# Side-chain swaps in a minibinder against the Vps36 GLUE domain

The target was the GLUE N-terminal domain of vacuolar protein-sorting-associated protein 36 from Drosophila melanogaster.

Target sequence: MNRFAYVEARLSPNESFVSRDNRVKIYDGDQKTDFEDGEVVLTTHRLFWGRPGEIARAAVTLCLPLSYVISVSEETTASNFFGRKTRIIMHLHP

Starting binder sequence: PNYIYLEFEPDPRRLRRLGPRERRAEEDRVIRAARRFYRPLRDAFLLYRRALRSGAGYLYPHQ

Folding the sequences together gives this model.
Amino acid sequence: MNRFAYVEARLSPNESFVSRDNRVKIYDGDQKTDFEDGEVVLTTHRLFWGRPGEIARAAVTLCLPLSYVISVSEETTASNFFGRKTRIIMHLHP
Amino acid sequence: PNYIYLEFEPDPRRLRRLGPRERRAEEDRVIRAARRFYRPLRDAFLLYRRALRSGAGYLYPHQ
């Protein structure tokens, strides 16, 4: 299911940067994706995910509008071999 | 399913050289990084949702 759009990583006129982080992997439900070791950028309106450097140069990257999100939560679980893991869970509209 | 996960990954270079105590510290660092991003994400989402529910629209555009 295509939850993300591919858009240029540029802010709209009334949109502001909020937060950024690195080394983020995306799961589609319980399934791994090819979107590993990426950057995330949160704005007042959208969440971008890009490979290293893509967002900084305003390349076409994955984008999830916050309007698609029903809820946001955090889960910390035990890993069998590597200790604890924390995931951010985003439930989306059908 | 109608959800996605964002999972924060440890630095693989650090994992190759860590003993048990250093590995636990790296796990804690990754958990803290995830929470550091989660809070503004949750706040931005909640503010956006409040604007949509109220119909006011001015705090965040519903574009």

All structures and outcomes described here came from a model's predictions, and none was measured in an experiment.

## 1. Y60S

Y60S, in the binder's C-terminal loop, left predicted binding about the same. The tyrosine had no stable partner, while the serine lay against target Y68. Removing the ring probably cost little because it had contributed little. The starting design remained the parent sequence, the best so far and the basis for the next mutant.

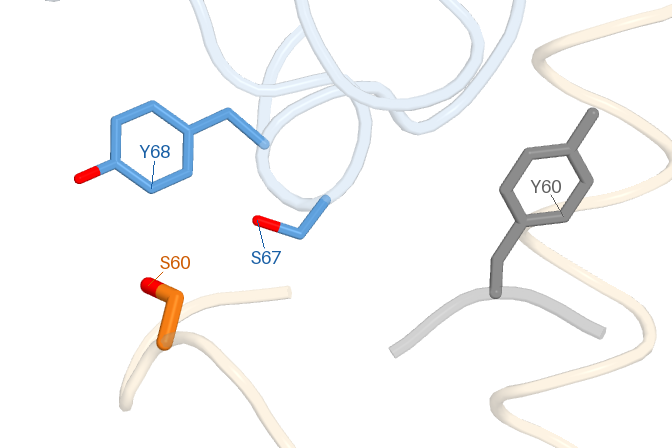
Y60S near target S67 and Y68, with the old binder laid onto the new pose, the old side chain gray, the new one orange and target residues blue. Throughout, dashed lines are the polar contacts of just the one model drawn; the discussion ignores those that don't recur across predictions.

## 2. A34M

A34M, in the binder's second helix, was predicted to improve binding. Alanine had reached only target T86, whereas methionine also touched target E74 and I88. Its long, flexible side chain plausibly filled space that a methyl group had left empty. Binder R36 also gained a salt bridge to target D21. The swap was carried forward.

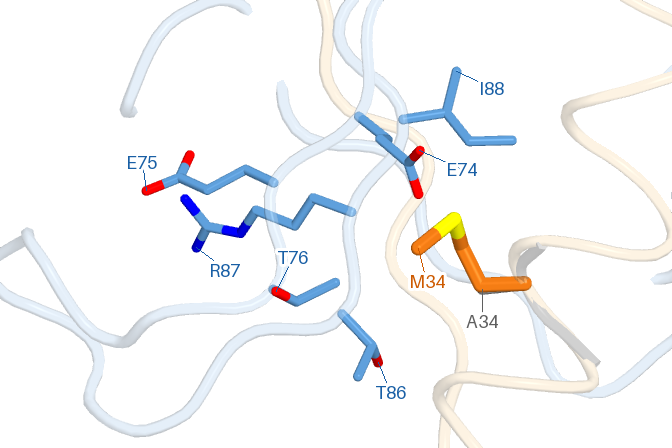
A34M among target E74, T76, T86 and I88.

## 3. Y5I

In the binder's strand, Y5I was predicted to impair binding. Isoleucine kept the backbone hydrogen bond to target Y27 and the packing against Y27 and R87, but lost tyrosine's contacts with target G29 and I89 and its hydrogen bond to D30. The shorter reach may have mattered in this particular sequence context. The parent sequence kept its tyrosine.

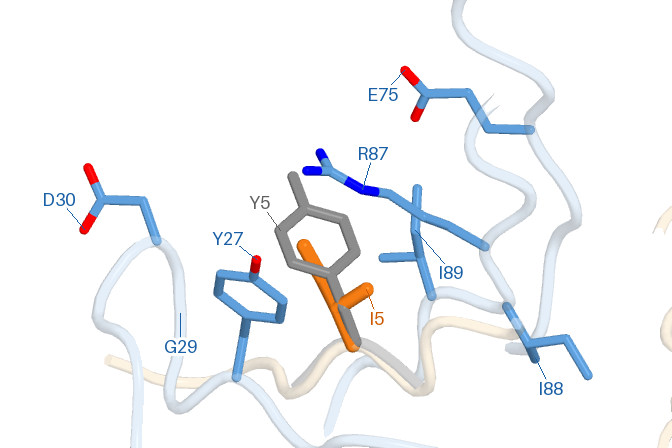
Y5I beside target Y27, G29, D30, R87 and I89.

## 4. D11W+F37V+P61T

Predicted binding barely moved with D11W+F37V+P61T. In a binder loop, W11 still touched target R23 but could not form aspartate's salt bridge. On the helix, F37 had covered target S19, R20, D21, V40, L42 and L47, while valine met only I88. Binder position 61 had no lasting contact either way. The contacts did not explain why such losses were tolerated, and none of the swaps was kept.

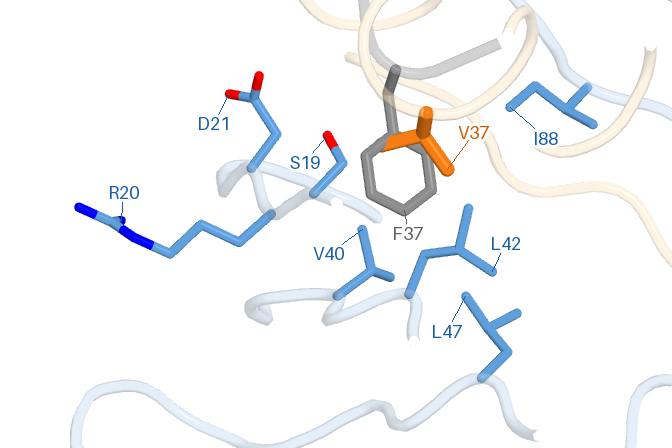
F37V with target S19, D21, V40, L42, L47 and I88.

## 5. A44E

A44E, further along the helix, brought a predicted improvement in binding. Alanine had touched target L42 alone, and glutamate extended that to V18 and T44. No salt bridge appeared for it, so the benefit probably came from added packing, although length alone need not have been sufficient. Elsewhere, binder Y60 replaced Y48 against target H45. This mutant became the parent sequence.

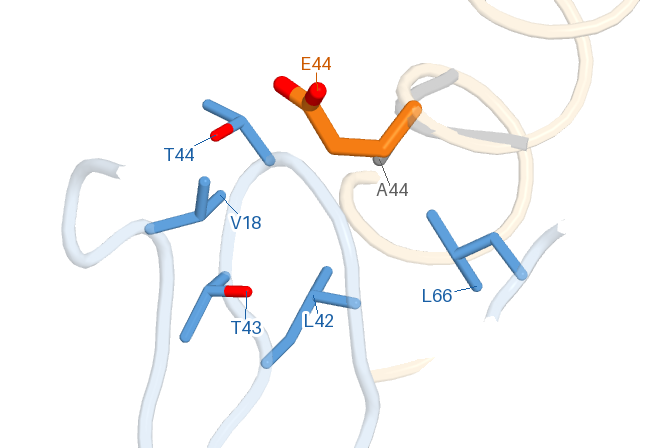
A44E facing target V18, L42 and T44.

## 6. R23K

The binder's helix swap R23K made no appreciable difference to predicted binding. Arginine had made no persistent contact, and lysine only grazed target F81. Keeping a positive charge at the fringe of the interface presumably changed little for the target. The parent sequence stood.

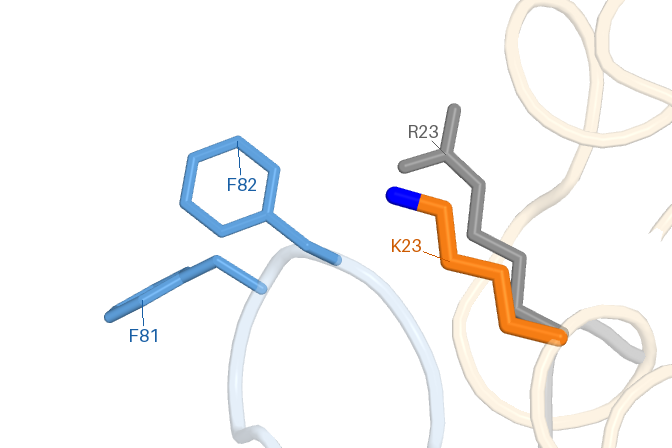
Binder R23K near target F81 and F82.

## 7. I4V+Y5I+E9S

Together, the strand swaps I4V+Y5I+E9S were predicted to impair binding. Binder V4 retained the contacts with target F4 and M90, but I5 again fell short of target G29 and I89. Binder S9 lost glutamate's packing against target K25 and its hydrogen bond to the backbone of D37. Sparser contact along the strand may have been responsible, but no single swap could be blamed. All were discarded.

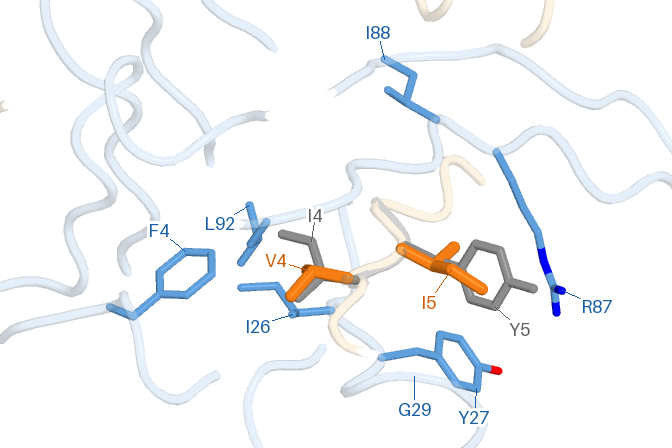
I4V and Y5I with target F4, Y27, G29 and R87.

## 8. E7I+R23V+R35K

E7I+R23V+R35K was predicted to bind much like the parent sequence and was not kept. On the strand, I7 gave up the salt bridge to target R87 but preserved the backbone bond to K25 and lay against K25 and Y27. On the helix, V23 had no regular partner, and K35 maintained the salt bridge to target E74. Preserved backbone pairing and a conserved charge may have cushioned the changes.

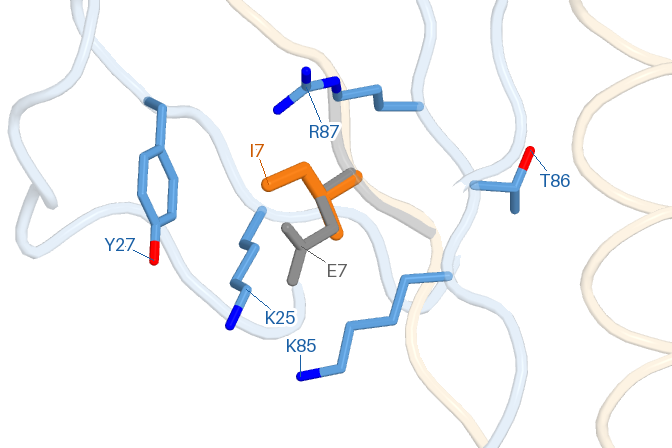
E7I beside target K25, Y27 and R87.

## 9. P1Y

At the binder's N-terminus, P1Y had little effect on predicted binding. Proline had brushed target R3, while tyrosine rested on target D28, G29 and Q31. Chain ends are often mobile, which may be why the extra contact brought no clear return. Proline stayed.

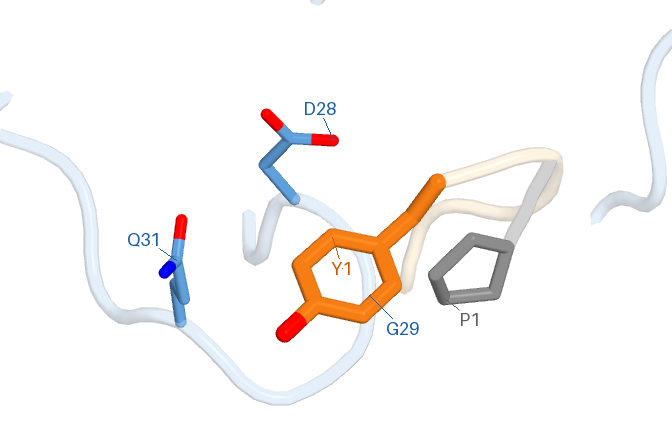
P1Y next to target D28, G29 and Q31.

## 10. E9V

Modelled binding held level with the strand swap E9V. Valine kept the backbone bond to target R23 and leaned on R23 and K25, though it could not hydrogen bond to target D37 as glutamate had. Arginine and lysine have hydrocarbon stems, which probably made a nonpolar neighbour acceptable. The swap was not carried forward.

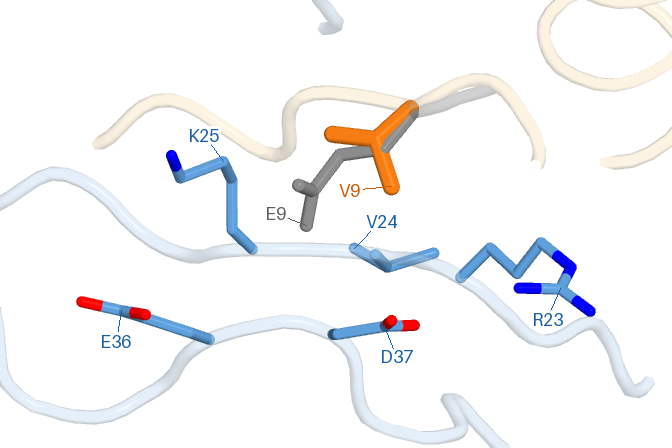
E9V with target R23, K25 and D37.

## 11. H62A

H62A, in the binder's tail, was predicted neither to improve nor to impair binding. Histidine had skimmed target S67, and alanine made similarly faint contact with target P65, S67 and Y68. There was apparently little to lose in this pose, and the parent sequence was unchanged.

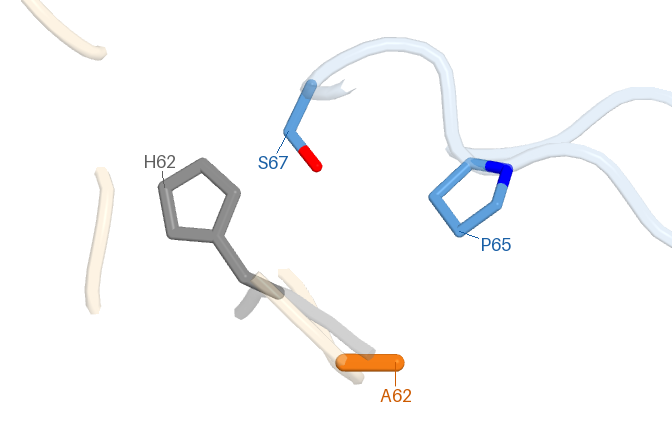
H62A near target P65 and S67.

## 12. Y3F+A33S+H62L

The mutant Y3F+A33S+H62L was predicted to impair binding and was dropped. Lacking a hydroxyl, F3 on the binder's strand lost the hydrogen bond to target D30, though its ring still met G29 and H91. On the helix, S33 gained a hydrogen bond to target D21, while L62 in the tail scarcely reached target T44. Binder L6 also lost contact with target M90. The cause could not be assigned to any one swap.

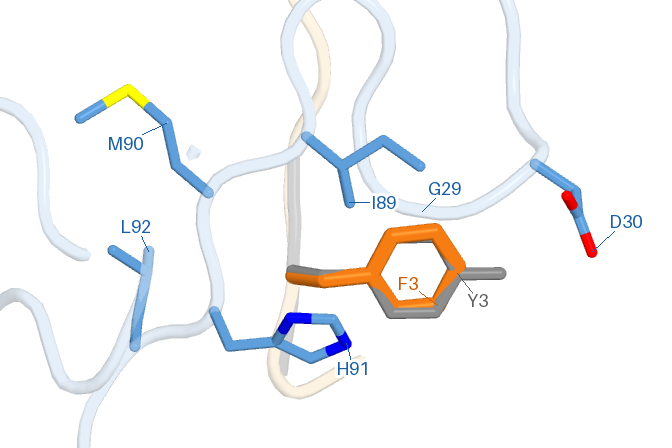
Y3F among target G29, D30 and H91.

## 13. F37V+Y38R+E44I

A predicted impairment of binding followed the helix swaps F37V+Y38R+E44I. Binder V37 exchanged the broad patch around target V40, L42 and L47 for I88. Binder R38 lost tyrosine's contacts with target V72 and S73, and I44 traded target V18 for L66. Since F37V had been tolerated in mutant 4, the other swaps, or the loss of both neighbouring rings at once, seemed likelier causes. The parent sequence was retained.

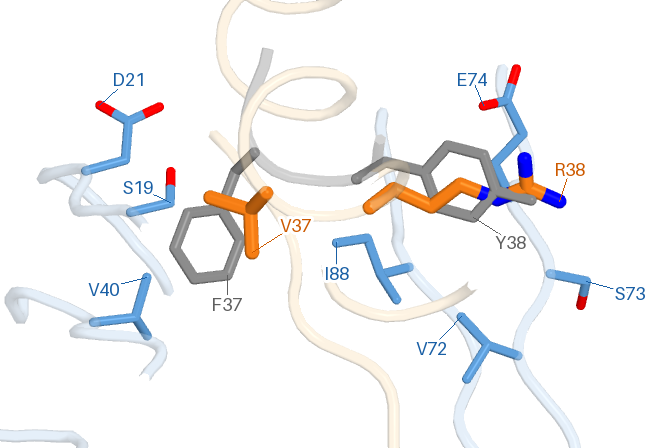
F37V and Y38R facing target V40, V72, S73, E74 and I88.

## 14. Y5I+A33S+P40A

Y5I+A33S+P40A was predicted to improve binding slightly. Binder I5 once more lacked contact with target G29 and I89. On the helix, S33 turned a glancing contact with target D21 into a hydrogen bond. Binder P40 had rested on target S19, whereas alanine only brushed V18, S19 and L42.

Alanine suits a helix better than proline, which has no backbone amide hydrogen to donate, so P40A may have helped through the binder's own fold. This remained an inference, since P40A was not tested alone and both its companions had appeared in mutants with weaker predicted binding. All three swaps entered the parent sequence.

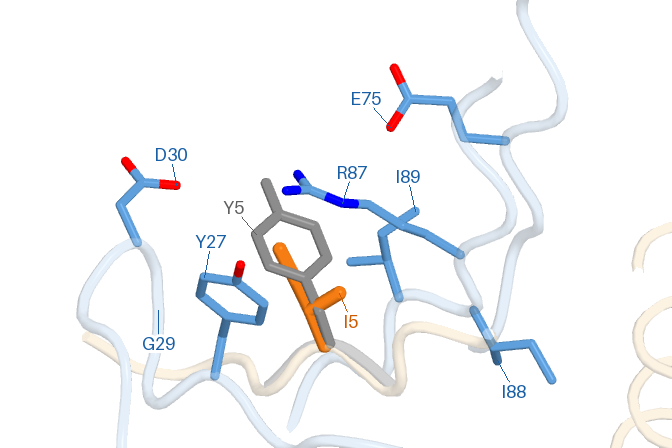
Y5I with target Y27, G29, R87 and I89.

## 15. E44F+H62M+Q63I

Binding was predicted to suffer with E44F+H62M+Q63I. On the helix, F44 still touched target V18 and T44 but no longer L42. In the current parent sequence, H62 had hydrogen bonded to target S12 and nestled against H45 and R46, while binder Q63 had hydrogen bonded to target S67. Neither nonpolar replacement in the tail held on to the target. The released tail, a poorly fitting ring, or both could have been responsible, and the mutant was set aside.

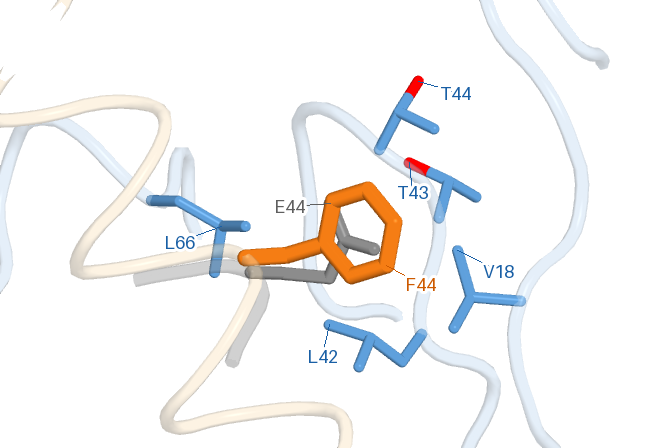
E44F beside target V18, L42 and T44.

## 16. N2G+I4V+G57A

N2G+I4V+G57A left predicted binding essentially where it was. Near the N-terminus, G2 lost asparagine's hydrogen bond to target R3 but kept the backbone bond to target L92. On the strand, V4 still met target F4 and M90 and added L92, suggesting that a smaller branched side chain could serve there. Binder loop position 57 remained without a steady partner. No swap was adopted.

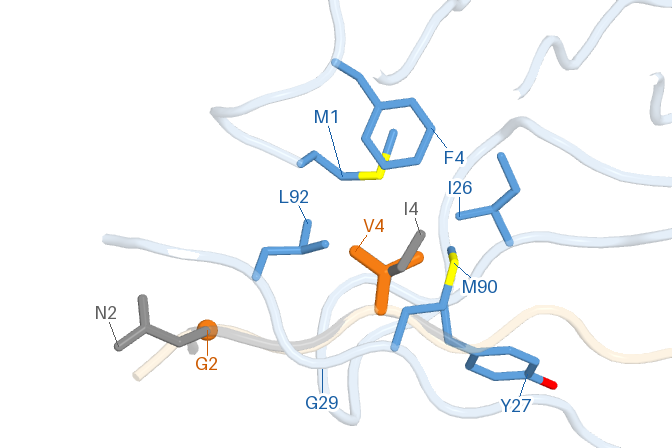
I4V and N2G near target F4, M90 and L92.

## 17. Q63N

Shortening the binder's C-terminal side chain with Q63N was neutral for predicted binding. Asparagine kept the hydrogen bond to target S67 and also sat against that residue. Both side chains end in an amide, which probably let them do the same job. Glutamine was retained.

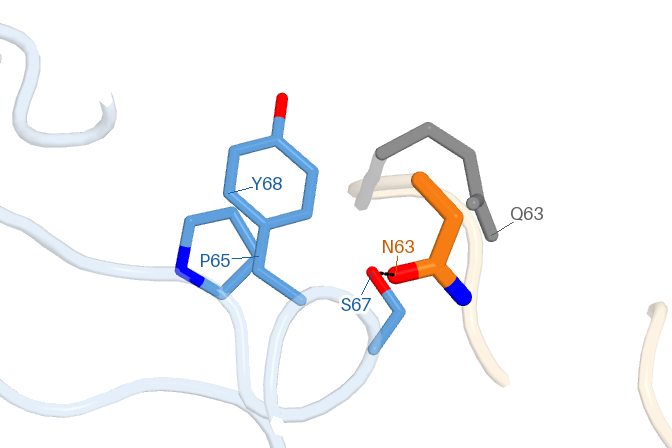
Q63N with target P65, S67 and Y68.

## 18. Y3F

On its own, Y3F produced no clear change in predicted binding and was not kept. Phenylalanine preserved the strand's backbone bond to target G29 and the packing against G29 and H91, while losing contact with I89 and the hydrogen bond to D30. The hydroxyl therefore seemed dispensable here. That argued against blaming it alone for mutant 12, although the parent sequence had since changed.

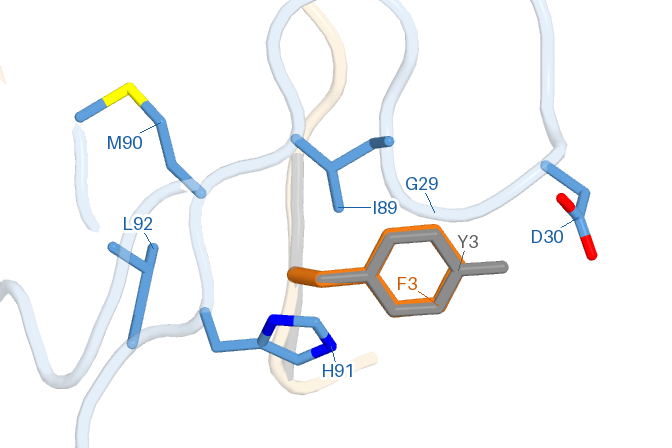
Y3F beside target G29, D30, I89 and H91.

## 19. L6V

L6V, in the middle of the binder's strand, was predicted to impair binding slightly. The backbone bond to target I88 survived, but valine touched target I26 in place of V24 and M90. Leucine's extra length probably fitted this hydrophobic patch better, and it stayed in the parent sequence.

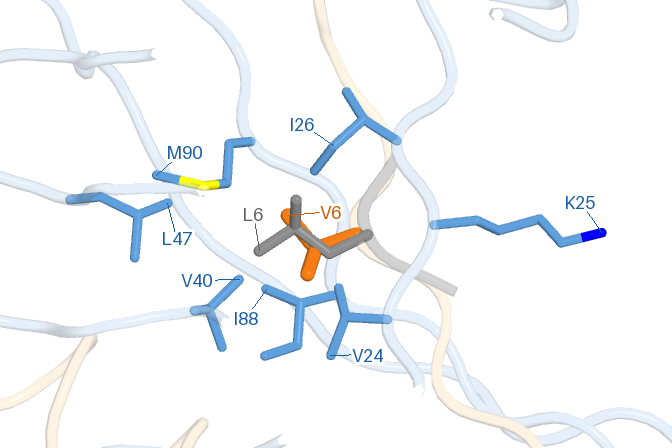
L6V among target V24, I26, I88 and M90.

## The resulting design and what the target favored

The best design overall was mutant 14, which carried Y5I+A33S+A34M+P40A+A44E relative to the start. It was predicted to bind far better than the starting design, and its interface was modelled with confidence.

Final binder sequence: PNYIILEFEPDPRRLRRLGPRERRAEEDRVIRSMRRFYRALRDEFLLYRRALRSGAGYLYPHQ

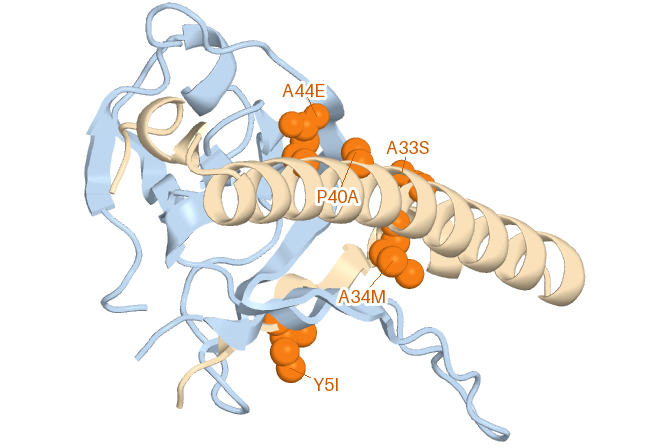
The whole final complex, with the target pale blue, the binder pale orange and the side chains that differ from the start as orange spheres.

The predictions favored a binder that paired its backbone, across positions 2 to 9, with target segments R23 to G29 and T86 to L92. The side chains that suited this stretch were an aromatic ring at 3, a branched hydrophobic residue at 4 and leucine at 6. Binder F8, against target V24 and I88, was never varied. Positions 7 and 9 accepted nonpolar replacements, while the outcome with isoleucine at 5 depended on the accompanying sequence.

On the binder's helix, the clearest predicted gains came from replacing alanines with longer side chains: methionine at 34, reaching target I88, and glutamate at 44, reaching target V18 and T44. Serine at 33 and alanine at 40 were favored only as part of a group. Binder F37, Y38, L41 and F45 covered the largely hydrophobic surface around target L42, I70, V72 and I88, although none was tested alone.

The predictions argued against shortening binder L6, making the Y5I swap by itself, or combining a hydrophobic residue at 44 with the loss of either the rings at 37 and 38 or the polar residues at 62 and 63. Single swaps at the chain ends or at binder position 23 offered no predicted gain, even when they added contacts.